# A nanobody against the helical face of MraZ

A serine at the end of a helix stands out at this site on MraZ, a transcriptional regulator from Succinivibrionaceae: the starting nanobody hydrogen-bonds to it through both backbone and side chain. All structures here are predictions, and effects on binding are computed from them rather than measured.

Target sequence: MRSSLLLCGTSEIALDDKGRLAVPARYREILKDECCGECVITRSLFDPCLWLYPKTEWEIAAAALSSLPSLTDELCRSLQRLLLGSAVYVKMDGQSRILLPQELRSAGSISKKAVLIGMQNKFELWSEEILQQQRSRDIQMIADERATLLSHPELKNLKL

Starting nanobody: EVQVVESGGGLVQPGGSLRLSCAASGFSFESALIIVGWYRQAPGNQHERVAIIGHSGATHYPDSVKGRFTISRDNAKNTGYLQMNSLKSEDTAVYYCAADHFLKGGLRYWGQGTQVTVSS

Co-folded model of the target and the binder:
């Protein structure tokens, strides 16, 4: 079976004075093999975090966004402006570090510390404080929806 | 059930051409969110993406096949195609069609593959 990319796990990371972050060791070979260390950082559509894509996965997302009728549909235009308009191409350097540009650091509320979360085909990059709030909301949502989890259209056949 | 099925593989001499087809069921290529791709894998190698195409025709190719391979899609027929020209022995591989849905990132549906062999 040809596998899809599966990024997972949580890593606390520190940014240096120039805004560089060291990619956790367990992801370095995956990113070198997948995309020669080339990545794209942009804003999340849904959450107060950033998205960090391997470039090959970004190309798939960009192809989808390019197909949207953004001249005639305001939501499609907003999606393009948010994702394509915020996108910055970056590459791991010789010490496996990635520069997080100032505008994106501001958008993600990231200063000296961040949390990197693998999310299948991309990473999320979070402020530590905002992630704690988000995790509390996630846990509460799952608790509140416990009785309906197995009836959810996408979750009803989930086998854990 | 979401399925993609490839066809059109075979044996061809160097310099020859083949056209692969990818028939989809369980979803519609008329959706703007569906991205069709072709991948290949030779024995002992990792798979390599050789083409993707978005709904409106935007494409991407690696340098290894650019100018020789052309991906297309007929959304009304729910079918994708890969035209392979100027084939080389290095193109010998199993070719897989894949479908991605933009809003379901990380979920990619693969076909079973079709063998392409380029030899004299």

Numbering runs sequentially along each chain, with no antibody scheme. The serine is target S67, and the helix leading to it offers acidic E57 and E59, then nonpolar I60, A61, A63, A64 and L65. Every substitution is in the binder, and each design is built on and compared with the incumbent, the best design so far.

## CDR2 along the helix

S56N, in CDR2, probably makes no difference to predicted binding. Asparagine keeps serine's hydrogen bonds and packing with target S67 and adds a bond to the backbone of target S66. The addition brings no evident benefit, so the starting design stays.

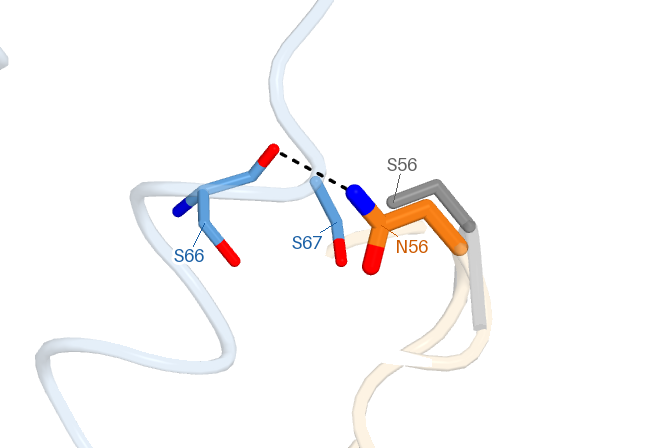
S56N beside target S66 and S67, with the old side chain gray, the new one orange and target residues blue. The close-ups each come from a single predicted structure, whose polar contacts are dashed; the description keeps to bonds found in a majority of the models.

With I52Y and S56N together, the predicted outcome for engagement is a large loss. Binder I52 lies against target E59 and I60 in the incumbent, whereas the variant has no reliable pose. Since S56N alone is neutral, the tyrosine is the likely cause, perhaps through its bulk.

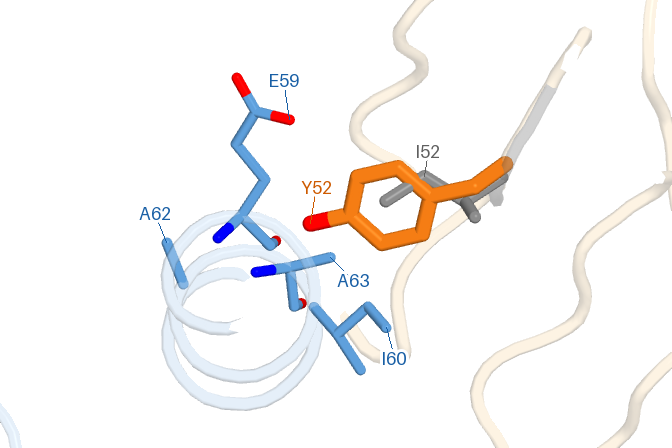
I52Y laid onto the earlier pose, near target E59, I60, A62 and A63.

## CDR1 and its neighbors

The I35F and H60R variant is predicted to bind far worse. In the incumbent, I35 of CDR1 rests on target I60 and A64, while H60 of CDR2 packs against and hydrogen-bonds to target E59. The variant cannot be placed with confidence. Either larger side chain might crowd the helix.

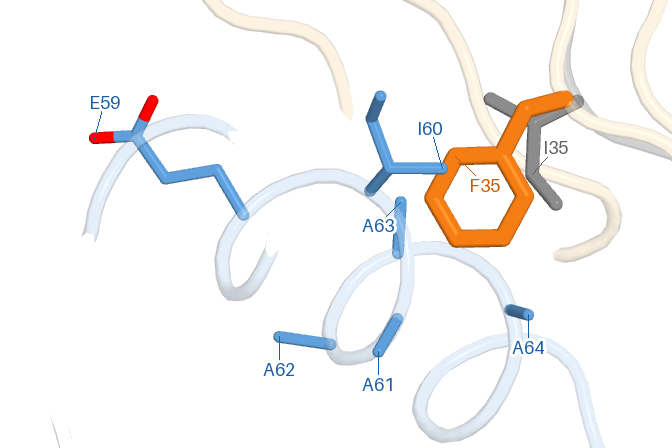
I35F laid onto the earlier pose, beside target E59 through A64.

In silico, I35L with K104S should sharply lower affinity. Leucine changes the branching of the side chain facing target I60 and A64, and serine replaces a CDR3 lysine that only grazes target E154. No dependable pose emerges, so the contacts cannot say which change matters.

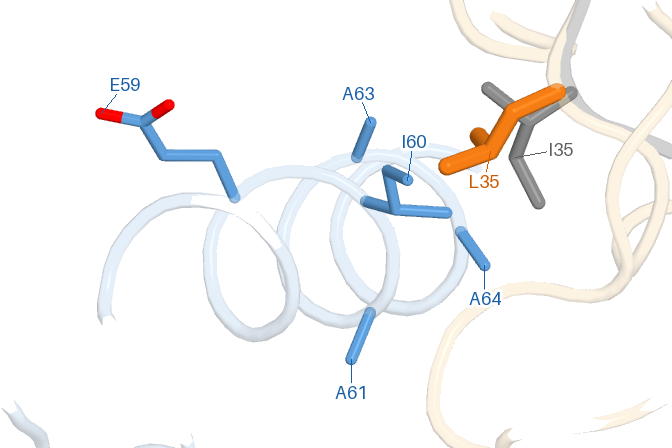
I35L superimposed on the earlier pose, near target I60, A63 and A64.

A32M in CDR1 with G106F in CDR3: a large predicted impairment. Binder A32 only brushes target A64 and S67, as G106 does target Q120 and N121. The variant's placement is uncertain; added bulk or the loss of glycine's flexibility could be responsible.

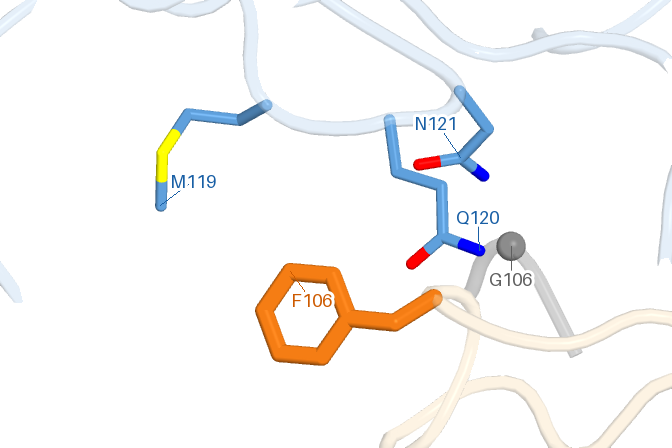
G106F with target M119, Q120 and N121.

For the A32Y variant, the modelled interface binds better. Where alanine hardly reaches the target, tyrosine packs against P69 in the target loop beyond the helix. This edge of the site seems to suit something larger than alanine. The design becomes the incumbent.

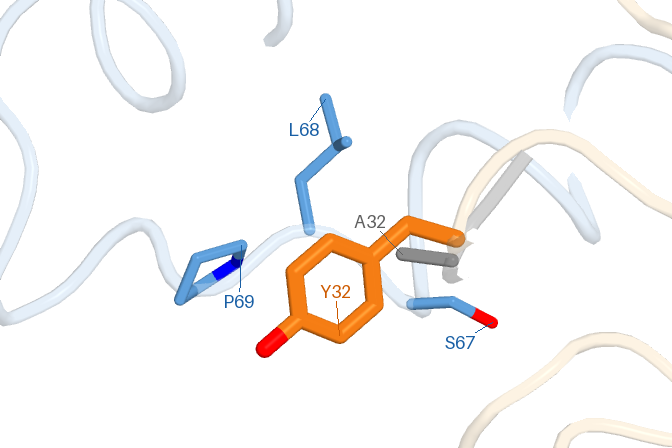
A32Y with target S67, L68 and P69.

Y32T probably leaves predicted binding unchanged. Threonine gives up the packing on target P69 and only skims A64, S67 and L68, while binder S56 shifts a hydrogen bond from the backbone of target S67 to its side chain. The ring's contact with proline therefore seems dispensable, and the contacts do not fully explain the advantage over alanine. Y32 stays.

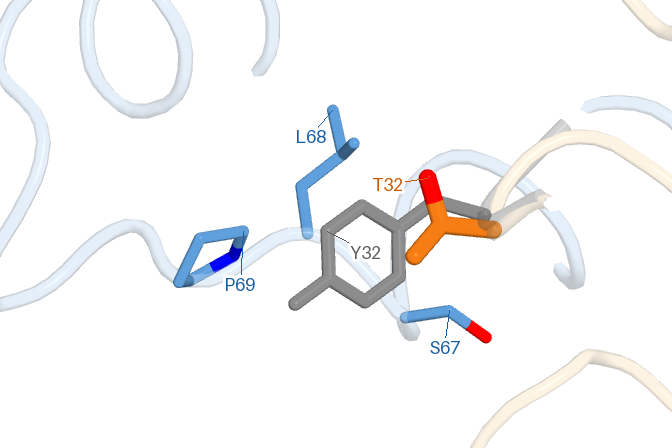
Y32T with target S67, L68 and P69.

The computed outcome of I35V is an improvement in engagement. Valine retains contact with target I60 and A64 and also meets A63. It keeps isoleucine's branching with one carbon fewer, which may let the helix settle closer. That reading fits the poor designs containing phenylalanine or leucine here, though both carry another substitution. V35 joins Y32 in the incumbent.

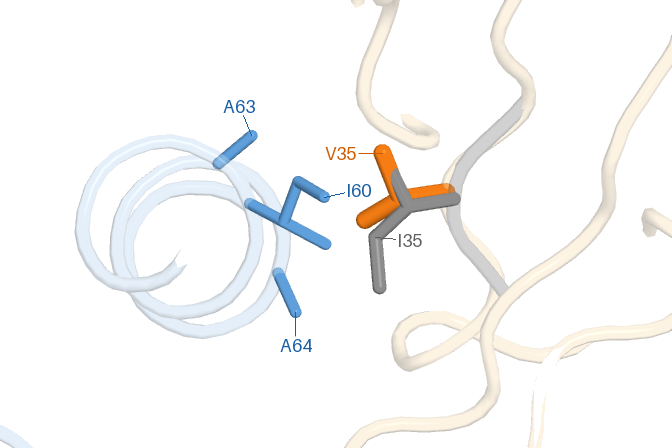
I35V with target I60, A63 and A64.

## CDR2 from target E59 to S67

On this background, the S56N variant is expected to bind about equally. The incumbent's S56 packs against target S67 and bonds to it through its own backbone. Asparagine adds side-chain hydrogen bonds to S67 and the S66 backbone, but these may merely replace bonds to water. Serine is retained.

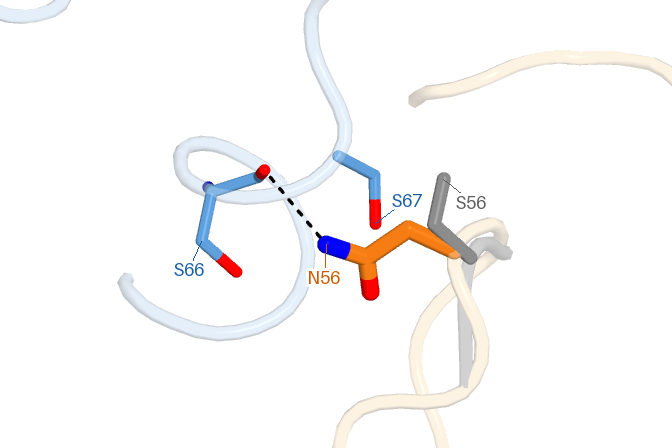
S56N with target S66 and S67.

In silico, S31D with A58L should raise affinity. In CDR2, A58 scarcely reaches target S66, whereas leucine lies against target A63. Position 31 in CDR1 has no steady contact before or after. Elsewhere, binder L33 gains packing on target A64, and binder S56 a hydrogen bond to target S67. Covering the small, nonpolar A63 is a plausible benefit, but neither substitution is tested alone. Both are carried forward.

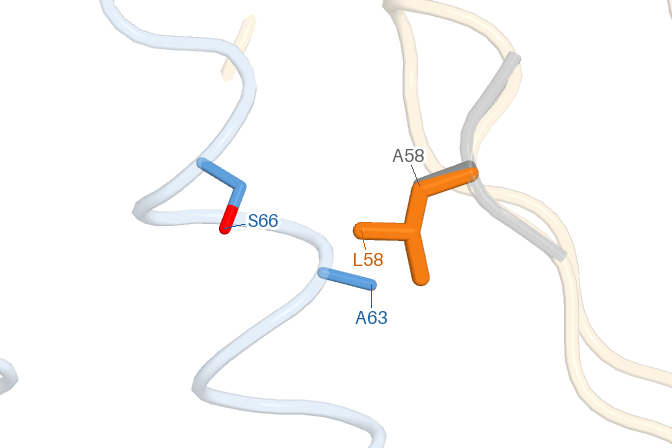
A58L with target A63 and S66.

S56Y: a probable impairment in the model. Tyrosine preserves the backbone hydrogen bond and packing with target S67 but loses serine's side-chain bond. Its hydroxyl sits at the far end of a large ring, which may suit this close approach less well than a compact polar group.

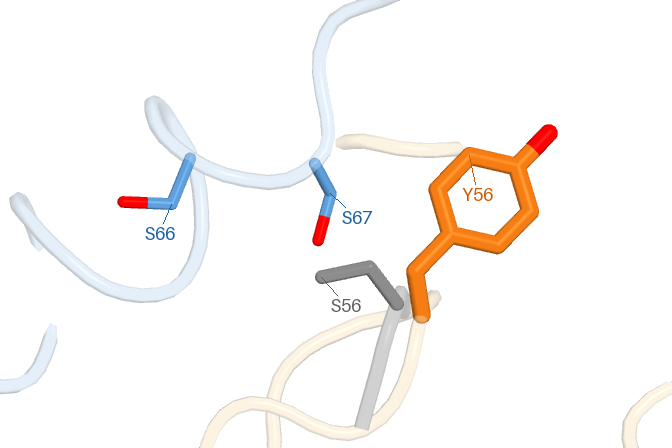
S56Y with target S66 and S67.

With S56N on the current incumbent, the predicted interface binds no differently. Asparagine keeps the contacts with target S67 and again reaches the S66 backbone, while binder Q46 picks up packing on target D33. More contacts need not mean a better design, and the incumbent stands.

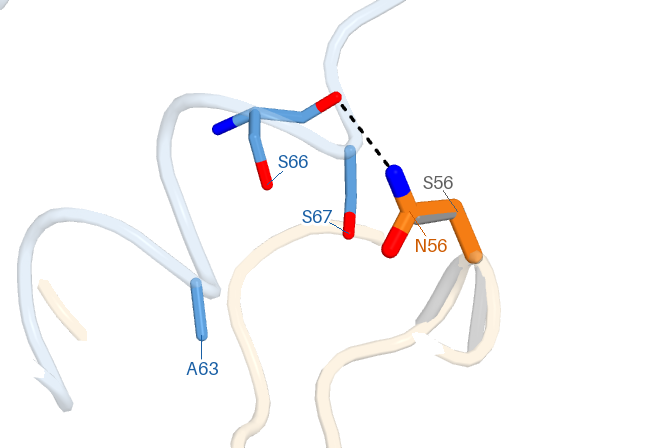
S56N with target A63, S66 and S67.

I52K with H55S is predicted to impair binding severely. In the incumbent, I52 covers target E59 and I60, and the backbone of H55 bonds to target S67. The variant finds no convincing pose. Serine could in principle keep a backbone bond, so suspicion falls on placing a charge against I60, even with acidic E59 nearby, but the effects are not separated.

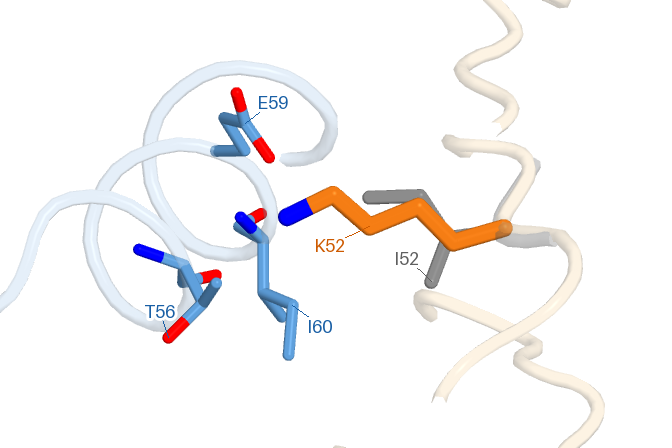
I52K laid onto the earlier pose, near target T56, E59 and I60.

The modelled outcome of S56D with H60Y is a loss of engagement. Aspartate keeps the backbone bond and packing with target S67 but drops the side-chain bond. Tyrosine rests on target E59 as histidine does, and binder W110 gains a bond to the backbone of target M1. Unlike serine and asparagine, a charged aspartate side chain cannot donate a hydrogen bond, which may matter, although H60Y could also contribute.

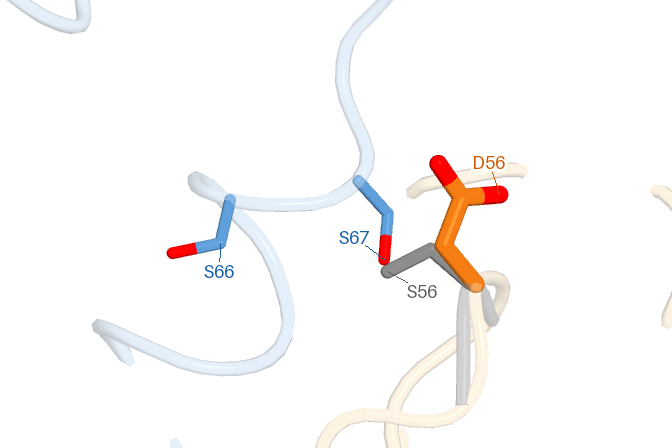
S56D with target S66 and S67.

## CDR3 and the surrounding surface

The L103D variant probably binds worse, by prediction. Leucine lightly touches target F46, aspartate makes no steady contact, and binder L33 loses its packing on target A64 and L68. A charge beside this nonpolar surface may disturb how the neighboring loops sit, so a faint contact does not make a position free to change.

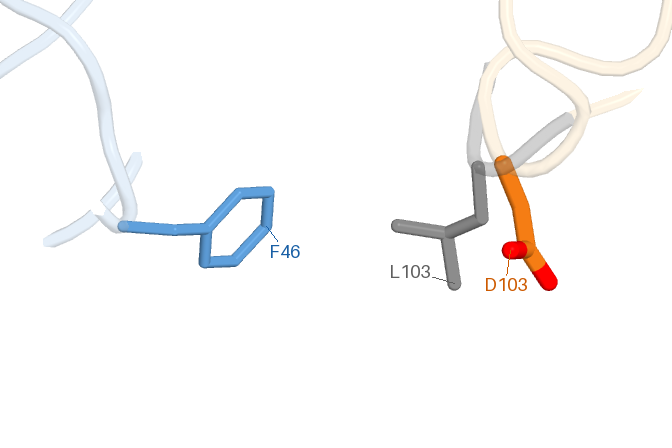
L103D with target F46.

In silico, F102A with G105N should lower affinity. Binder F102 nestles among target L45, A61, L65 and L83, while alanine merely grazes A64. Binder L33 again loses its packing. Position 105 goes from brushing target Q120 and N121 to hydrogen-bonding with K122. The likeliest reading is that a new polar bond cannot repay the lost hydrophobic burial, though neither change is isolated.

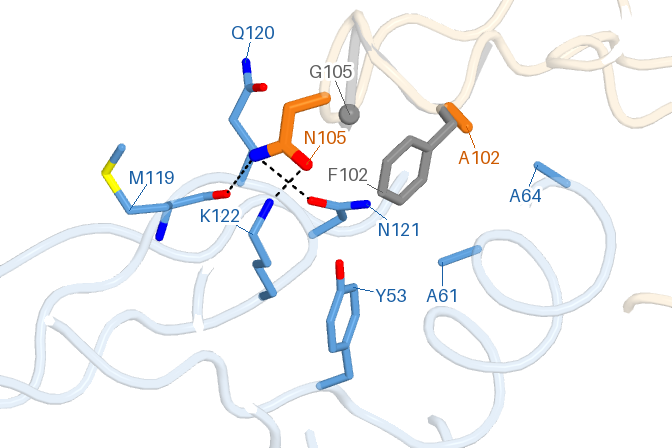
F102A and G105N with target residues including A61, A64, Q120, N121 and K122.

G54A in CDR2 with G106N in CDR3: a probable impairment of computed binding. Both glycines have only glancing contacts, whereas alanine packs against target A63 and asparagine against target Q120. Binder H60 also gains a hydrogen bond to target E59, and binder W110 meets target S3. These gains do not explain the loss; one or both loops may need glycine's backbone freedom.

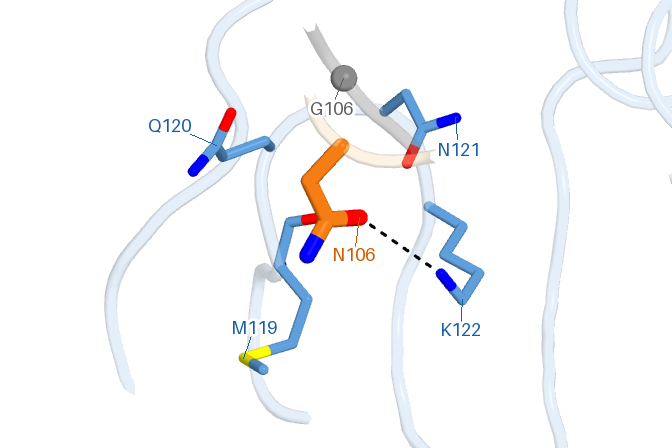
G106N with target M119, Q120, N121 and K122.

For the R108P variant, the interface is predicted to bind worse. Arginine forms a salt bridge with target E57, and proline has no lasting target contact. Losing the charge pair is the simplest explanation, although proline may also constrain CDR3. The incumbent is unchanged.

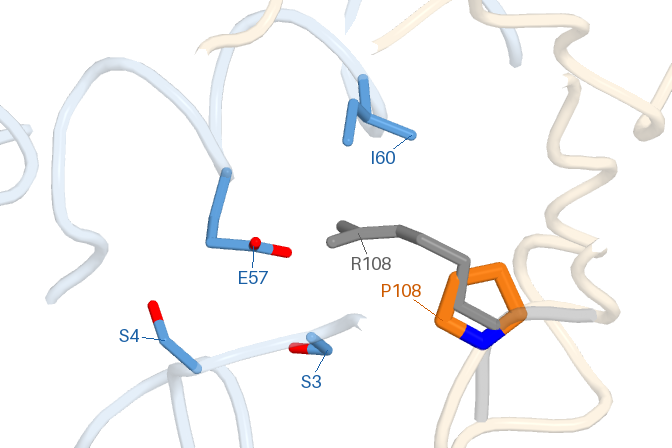
R108P with target S3, S4, E57 and I60.

## The whole interface

The best design carries S31D, A32Y, I35V and A58L. Its modelled interface is confident, and it is predicted to bind far better than the start.

Final nanobody: EVQVVESGGGLVQPGGSLRLSCAASGFSFEDYLIVVGWYRQAPGNQHERVAIIGHSGLTHYPDSVKGRFTISRDNAKNTGYLQMNSLKSEDTAVYYCAADHFLKGGLRYWGQGTQVTVSS

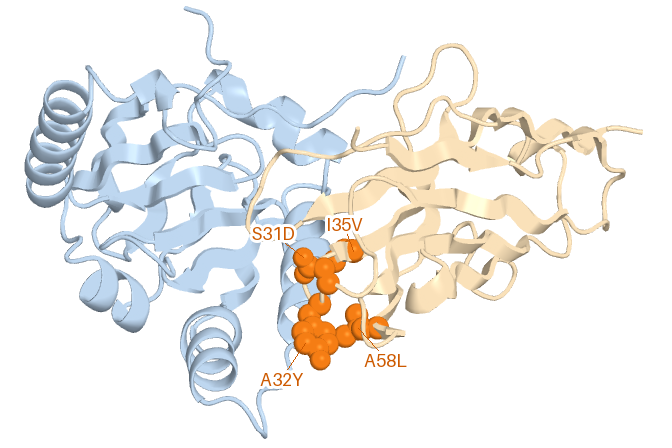
The final complex, with the target pale blue, the binder pale orange and side chains that differ from the start as orange spheres.

The predictions favor closely fitted nonpolar side chains along the target helix: binder V35 against I60, A63 and A64, binder I52 against E59 and I60, and binder L58, tested only alongside D31, against A63. Binder L33 covers target A64 and L68, and the ring of F102 occupies the hydrophobic patch around target L45 and L65. At binder position 32, tyrosine is preferred to alanine, with threonine about as good as tyrosine.

Polar contacts frame this core. Binder R108 pairs with target E57, and framework R49, which is never varied, with target E59. The backbone of binder H55 and S56 holds target S67, and position 56 does best with a compact, neutral hydrogen-bonding residue, either serine or asparagine.

The predictions disfavor tyrosine at binder position 56, aspartate at 103 and proline at 108. Less directly, the paired substitutions argue against leucine or phenylalanine at 35, tyrosine or lysine at 52, trimming F102, and replacing the glycines at 54 and 106. Overall, they favor preserving the close fit to the helix over adding hydrogen bonds at its edges.